Client: The target is Halobacterial output domain-containing protein, from unclassified Weaselvirus: MYSIVWNHNNSPEDSLDSSGYATVEDAVRELGEIAAQQVRDSTVTDLEYHTHNVTIGVLSITNETGRAVFRIVREDRNND

The starting minibinder is: MSEELSELERFIKFLSREEGNPEFASIFREMFFILYAIKEKKLREKVIELFKKQLRKFGFSEKKIERIVSLLKEFAQ

Predicted starting complex, target first:
């Protein structure tokens, strides 16, 4: 199971955006919808997606309110 | 099989021959999903320019960028 967490303007802790994705691909598709909605609802000036060390994925979006970073994370038990 | 998933598979197949790096396949897949979710012509053009900016950061040539973008537009329409 996978979740999407996010952070705005490098706040000390990430917030939960959504959870319950059976596969990483389901979460990746949702990141696409999140990006599309931000493009519709704001003035996006930077939009990047990347992976690191075979990690799942990170979407960063910059608009007039600052920079939001969304991460796909594995729901790995104990600290759900 | 849904039309979205079929077109995505075709897009990734075309690009994987030219790029041997699996990380780029993941990035191109996400670019496809973002573009597929946006049907508004002006917004699609804006998103395409944002994608070109990222591809330049990865060091792709302008010719290769135009080919990637052309395939994206074709398969995500």
């Amino acid at each position: 199971m996978y979740s999407i967490v996010w952070n705005h303007n490098n706040s000390p802790e990430d917030s939960l955006d959504s959870s319950g994705y059976a596969t990483v691909e389901d979460a990746v598709r949702e990141l696409g919808e999140i990006a599309a909605q931000q493009v519709r609802d704001s003035t996006v000036t930077d939009l990047e997606y990347h992976t690191h060390n075979v990690t799942i994925g990170v979407l960063s979006i910059t608009n007039e309110t600052g920079r939001a970073v969304f991460r796909i994370v594995r729901e790995d038990r104990n600290n759900d | 099989m849904s039309e979205e998933l079929s077109e995505l598979e075709r897009f990734i197949k075309f690009l994987s021959r030219e790029e041997g790096n699996p990380e780029f396949a993941s990035i191109f897949r996400e670019m496809f999903f973002i573009l597929y979710a946006i049907k508004e012509k002006k917004l699609r053009e804006k998103v395409i320019e944002l994608f070109k900016k990222q591809l330049r950061k990865f060091g792709f040539s302008e010719k290769k960028i135009e080919r990637i973008v052309s395939l994206l537009k074709e398969f995500a329409q």

Consultant: All structures and binding effects discussed here are predicted by computation, not measured in a laboratory.

Client: The first step is F51->L, in the binder's third helix, where F51 only grazes the target's L47. What happens?

Consultant: The score is essentially unchanged, and the starting design remains the parent sequence. Leucine makes no lasting contact, which suggests the ring contributes little binding here.

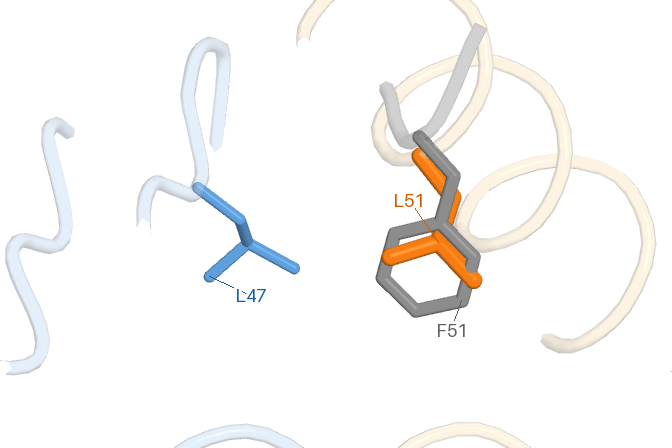
F51->L beside target L47, with the old side chain gray, the new one orange and target residues blue. Throughout, dashed lines are the polar contacts of just the one model drawn; a bond that most other predictions lack is treated as absent in the text.

Client: What about F33->Y in the second helix? F33 rests against the target's V28 and R29.

Consultant: It is expected to enhance affinity and becomes the parent sequence. Tyrosine keeps that packing while also touching and hydrogen bonding to target E25, so the added hydroxyl probably explains the gain. Elsewhere, binder E23 gains a hydrogen bond to the target's T51 backbone, binder E4 loses its salt bridge to target R29, and binder E9 comes close to the like-charged E25.

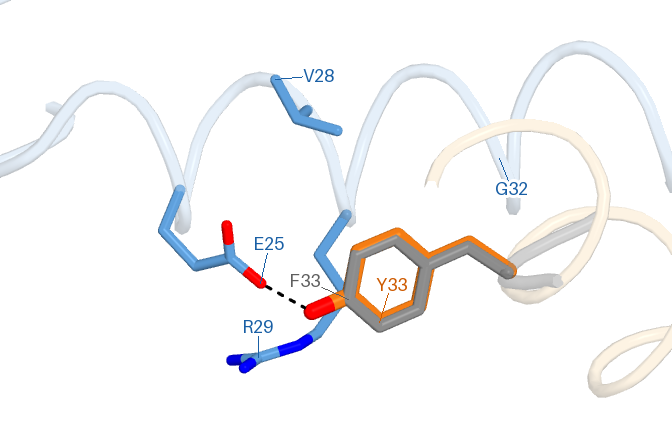
F33->Y with target E25, V28, R29 and G32.

Client: Next is I38->Y, in the loop after that helix, where isoleucine contacts the target's A36 and V39.

Consultant: This scores far below the parent sequence, with no reliable binding arrangement. A large polar ring may not fit the small hydrophobic patch that isoleucine covers.

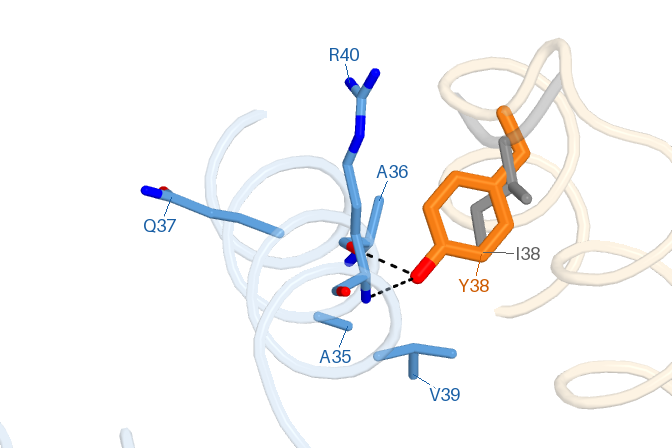
I38->Y with target A35, A36, Q37, V39 and R40.

Client: How do F51->E and K57->Y fare together? F51 lightly touches target L47, and K57 forms a salt bridge with target E48.

Consultant: They are expected to reduce affinity sharply. E51 touches and hydrogen bonds to target Y49, but Y57 finds no stable partner, and binder E30 loses its hydrogen bond to the target's G32 backbone. The missing salt bridge or a charge in hydrophobic surroundings could be responsible; this step cannot separate them.

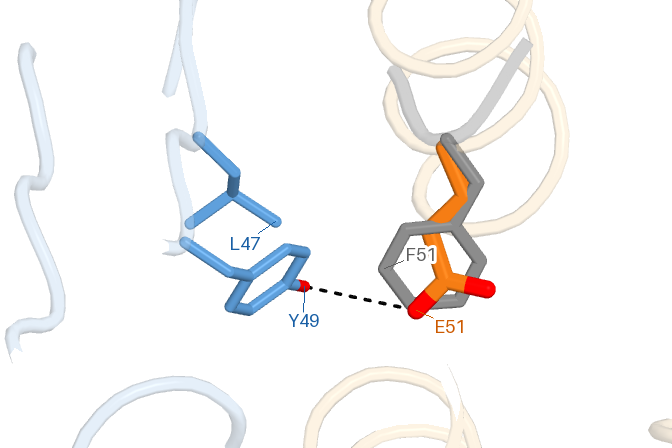
F51->E with target L47 and Y49.

Client: And Y33->K? The tyrosine lies against the target's E25, V28 and R29, hydrogen bonding to E25.

Consultant: Lysine is far inferior by the score, and the complex becomes uncertain. Although it could pair with E25, it lacks the ring's broad packing face and may be repelled by R29.

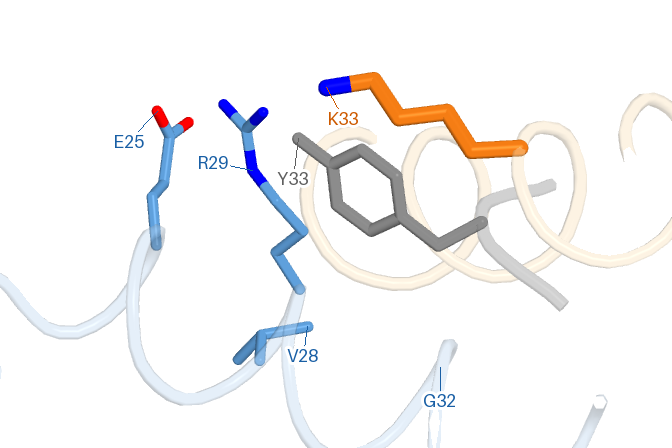
Y33->K with target E25, V28, R29 and G32.

Client: What does E23->D do? This second-helix glutamate hydrogen bonds to the backbone of target T51.

Consultant: Predicted affinity holds steady, so the parent sequence stays. Aspartate still hydrogen bonds to T51, and the shorter reach apparently suffices.

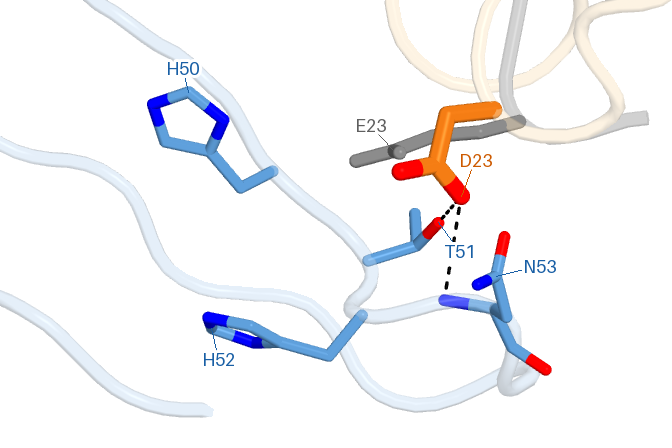
E23->D with target H50, T51, H52 and N53.

Client: Then come E30->S and E40->W. In the second helix, E30 contacts the target's L31 and Y49 and hydrogen bonds to its G32 backbone. The binder's loop residue E40 just brushes target R40.

Consultant: The pair scores far below the parent sequence and yields no trustworthy complex. Serine may leave a gap, or tryptophan may crowd the loop, but neither substitution is isolated.

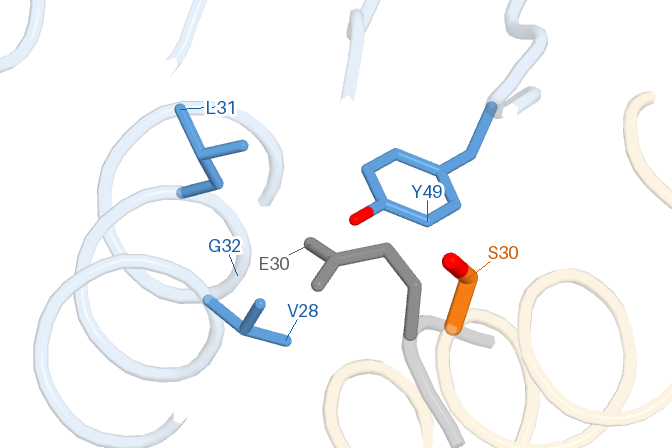
E30->S laid onto the parent sequence's pose, with target V28, L31, G32 and Y49.

Client: What about I34->H? This second-helix isoleucine nestles against the target's G32, A35 and L47.

Consultant: A large drop in affinity is expected, and the binder has no dependable placement. Glycine and alanine let another helix approach closely, probably leaving a tight, nonpolar space unsuited to a polar ring.

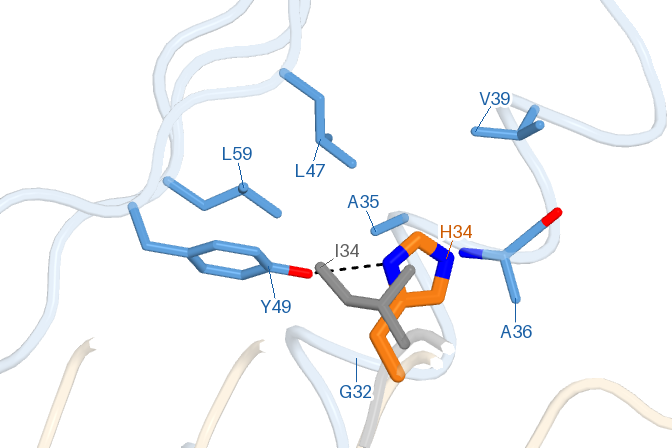
I34->H with target G32, A35, A36, V39, L47, Y49 and L59.

Client: The next step combines E30->T with L43->A. E30 meets the target's L31, G32 and Y49, while L43, in the third helix, leans on its V39 and R40.

Consultant: The combination is far inferior by the score. Of those partners, T30 keeps only Y49 and A43 scarcely reaches V39. Binder A37 also loses its backbone hydrogen bond to target R40. Shrinking both side chains plausibly loosens the interface, though their shares are unknown.

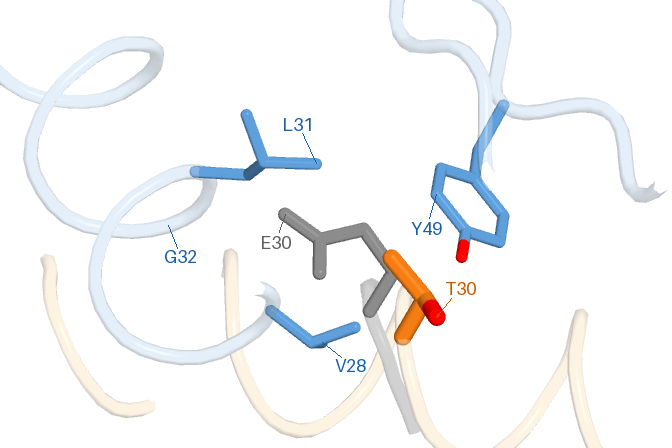
E30->T with target V28, L31, G32 and Y49.

Client: How does I34->F compare, again replacing the isoleucine against target G32, A35 and L47?

Consultant: It scores far below the parent sequence, without a credible docking arrangement. Phenylalanine is hydrophobic, so polarity alone cannot explain this position's sensitivity. Size and shape seem to matter.

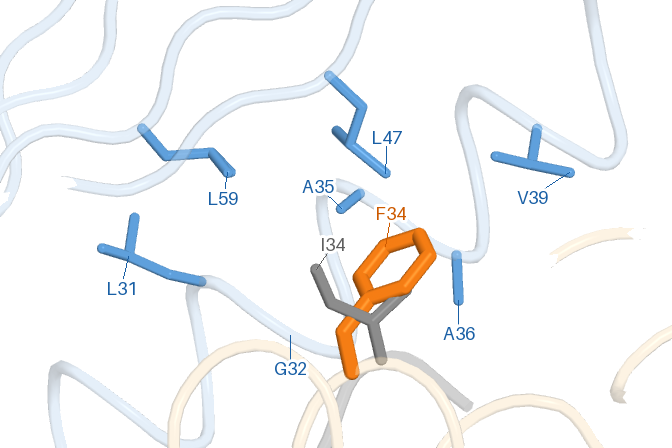
I34->F laid onto the parent sequence's pose, with target L31, G32, A35, A36, V39, L47 and L59.

Client: What of E23->A with I38->L? E23 bonds to the target's T51 backbone, and I38 covers its A36 and V39.

Consultant: The result is level by the score and is not carried forward. A23 hardly touches T51, while L38 keeps both hydrophobic partners and adds target R40. Binder Y33 loses its hydrogen bond to target E25. Both substitutions look tolerable, although gains and losses could be cancelling.

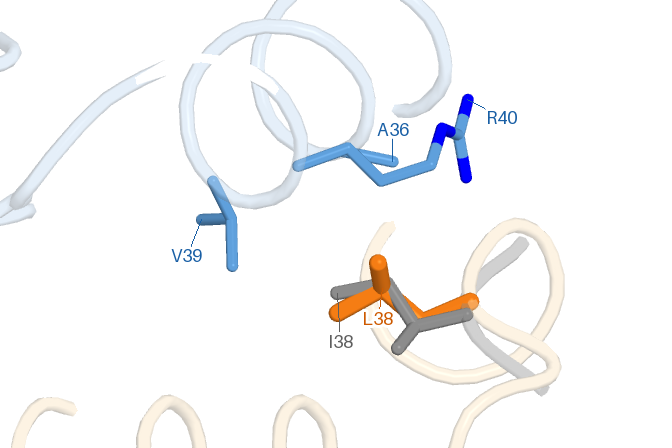
I38->L with target A36, V39 and R40.

Client: Now take Y33->H with I34->L. Y33 engages the target's E25, V28 and R29, and I34 its G32, A35 and L47.

Consultant: Together they are expected to reduce affinity greatly, leaving the binding geometry unresolved. Histidine has less reach than tyrosine, and leucine branches differently from isoleucine. Either could disturb the fit.

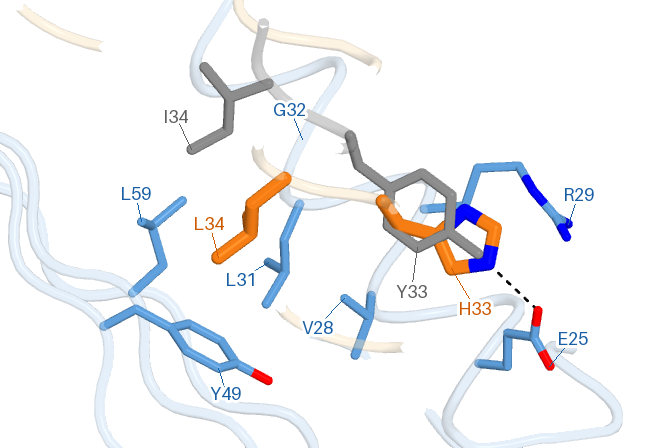
Y33->H and I34->L with target E25, V28, R29, L31, G32, Y49 and L59.

Client: And K46->E in the third helix? The lysine skims the target's S42, T43 and V44.

Consultant: It scores about even with the parent sequence, which is retained. Glutamate has no persistent target contact, so charge at this peripheral position appears to matter little here.

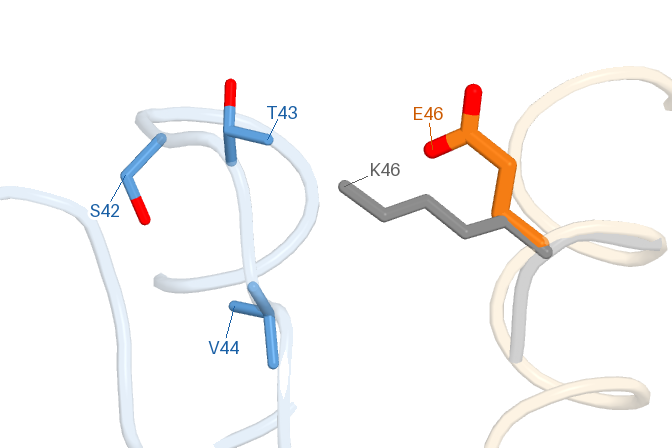
K46->E with target S42, T43 and V44.

Client: What happens with E30->N, replacing the glutamate that touches target L31 and Y49 and bonds to the G32 backbone?

Consultant: Affinity is expected to stay about the same, so the parent sequence keeps E30. Asparagine retains only the Y49 contact, and binder I34 loses touch with target L47. Neither the negative charge nor the G32 hydrogen bond therefore seems indispensable.

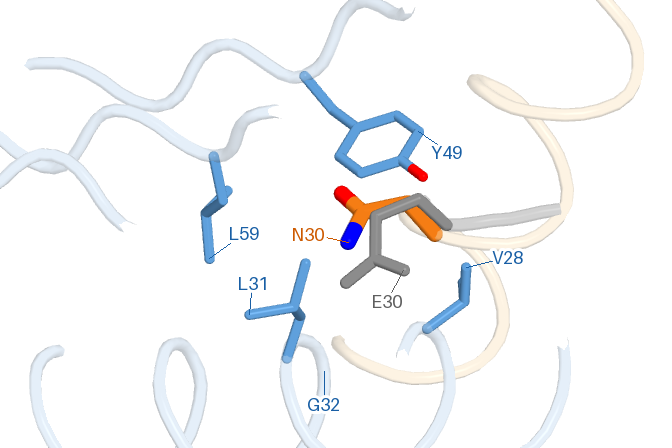
E30->N with target V28, L31, G32, Y49 and L59.

Client: Next are E9->K and S26->L. E9, in the first helix, sits near the target's E25, another acid. S26, in the second, makes glancing contact with its Y49 and T51.

Consultant: This pair scores above the parent sequence and replaces it. K9 has no steady partner but removes the like-charge pairing, and L26 settles against target V24. Binder E4 regains its salt bridge to target R29, though it also nears target E33, and the bond from binder E23 to target T51 disappears. Reduced repulsion and added hydrophobic contact are both plausible causes, and neither substitution can take sole credit.

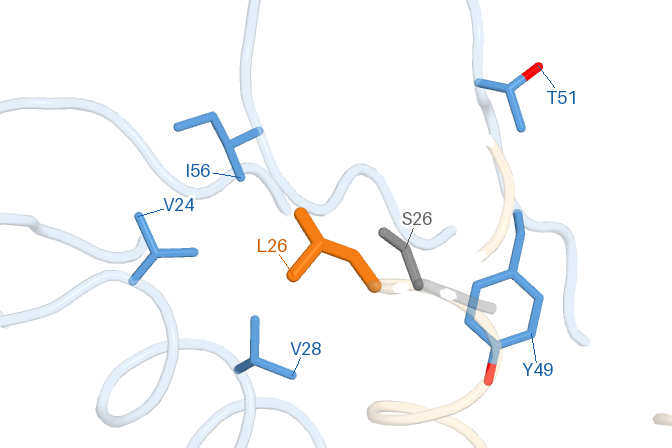
S26->L with target V24, V28, Y49, T51 and I56.

Client: How about E30->D with K46->D? E30 now contacts the target's V28, L31 and Y49 and bonds to its G32 backbone, while K46 hydrogen bonds to its V44 backbone.

Consultant: They are far inferior by the score, with no convincing bound structure. Aspartate at 30 may hold its charge too close to nonpolar surface, and at 46 it cannot donate lysine's hydrogen bond. Both also favor helices less than the residues they replace. The cause remains ambiguous.

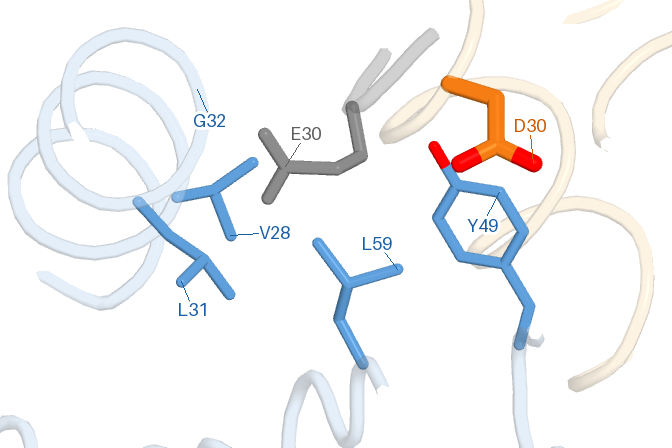
E30->D laid onto the parent sequence's pose, with target V28, L31, G32, Y49 and L59.

Client: What about I34->Y? In this parent sequence, I34 fits against target G32 and A35.

Consultant: Tyrosine is expected to reduce affinity severely, and no clear binding mode emerges. Histidine and phenylalanine behave likewise, supporting the inference that rings do not fit here.

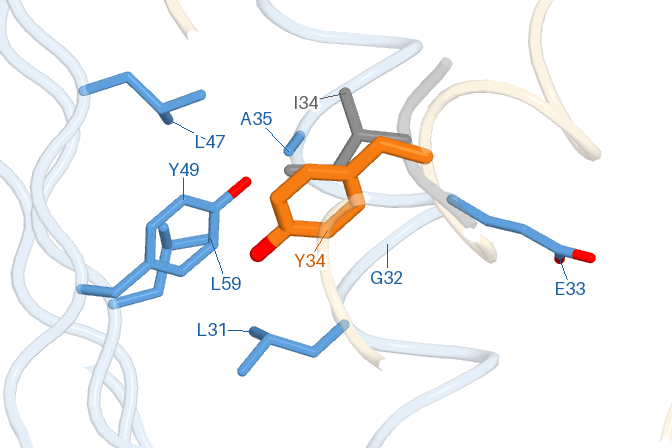
I34->Y with target L31, G32, E33, A35, L47, Y49 and L59.

Client: And E30->R, where glutamate meets the target's V28, L31, G32 and Y49?

Consultant: Arginine scores far below the parent sequence. It touches V28 and Y49 but gives up L31 and the G32 bond. Asparagine does without those too, so extra bulk or positive charge is the likelier problem. Other contacts shift, with binder L26 leaving target V24 and binder F58 leaving target Y49.

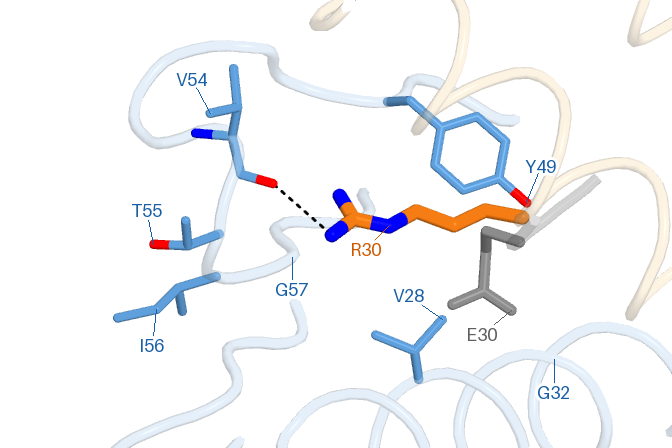
E30->R with target V28, G32, Y49, V54, T55, I56 and G57.

Client: What do E30->A and Y33->F do together? E30 has those same partners, and Y33 lies along target E25, V28 and R29, hydrogen bonding to E25.

Consultant: The pair is plainly inferior by the score. A30 touches only Y49, and F33 keeps the packing without the hydrogen bond. Binder M31 and Q54 also stop packing against target Y49. The decline fits tyrosine's earlier advantage, although alanine may contribute.

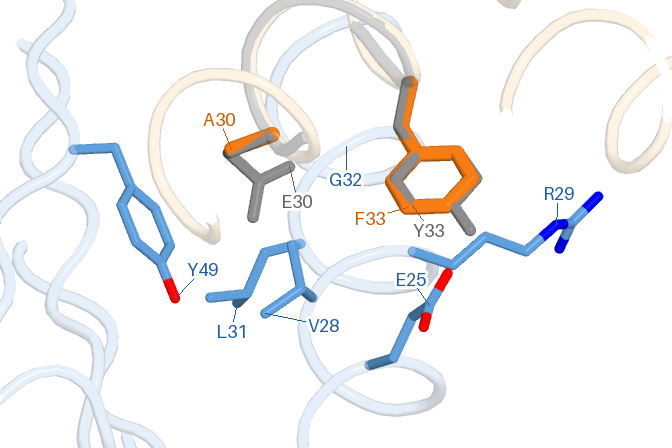
Y33->F and E30->A with target E25, V28, R29, L31, G32 and Y49.

Client: Which design is best overall?

Consultant: The one carrying F33->Y, E9->K and S26->L. It scores far above the starting design and has a confidently predicted interface.

Its sequence is: MSEELSELKRFIKFLSREEGNPEFALIFREMFYILYAIKEKKLREKVIELFKKQLRKFGFSEKKIERIVSLLKEFAQ

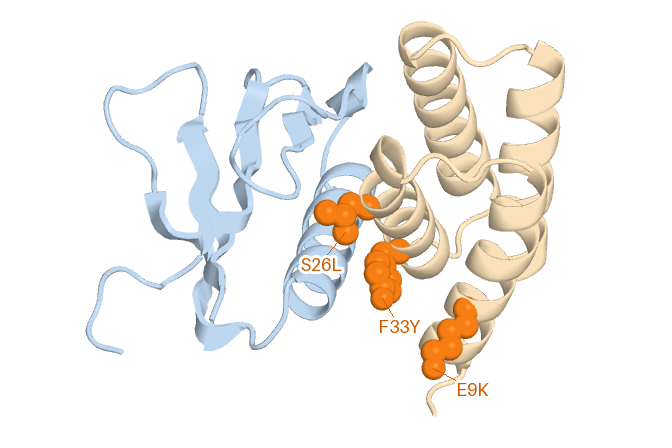
The whole final complex, with the target pale blue, the binder pale orange and side chains that differ from the start as orange spheres.

Client: So what does this target want from a binder?

Consultant: The predictions favor a closely fitted second helix. Binder position 33 prefers tyrosine, covering target V28 and R29 and bonding to E25. Position 34 suits a compact isoleucine against target G32 and A35. Position 30 accepts glutamate or asparagine beside target Y49, suggesting a medium-sized polar residue, though the contacts do not fully explain that preference. Position 38 favors isoleucine, or possibly leucine, over target A36 and V39. Leucine at 26, against target V24, is favored together with lysine replacing the acid at 9.

In the modelled complex, the third helix adds hydrophobic cover, with L43 and V47 on target V39 and L50 on target L47. Its K53 pairs with target D46, and Q54 bonds to the target's Y49 backbone, although none of these is examined alone. Positions 23, 46 and 51 tolerate some change. The predictions argue against rings at 34, tyrosine at 38, lysine at 33 and arginine at 30.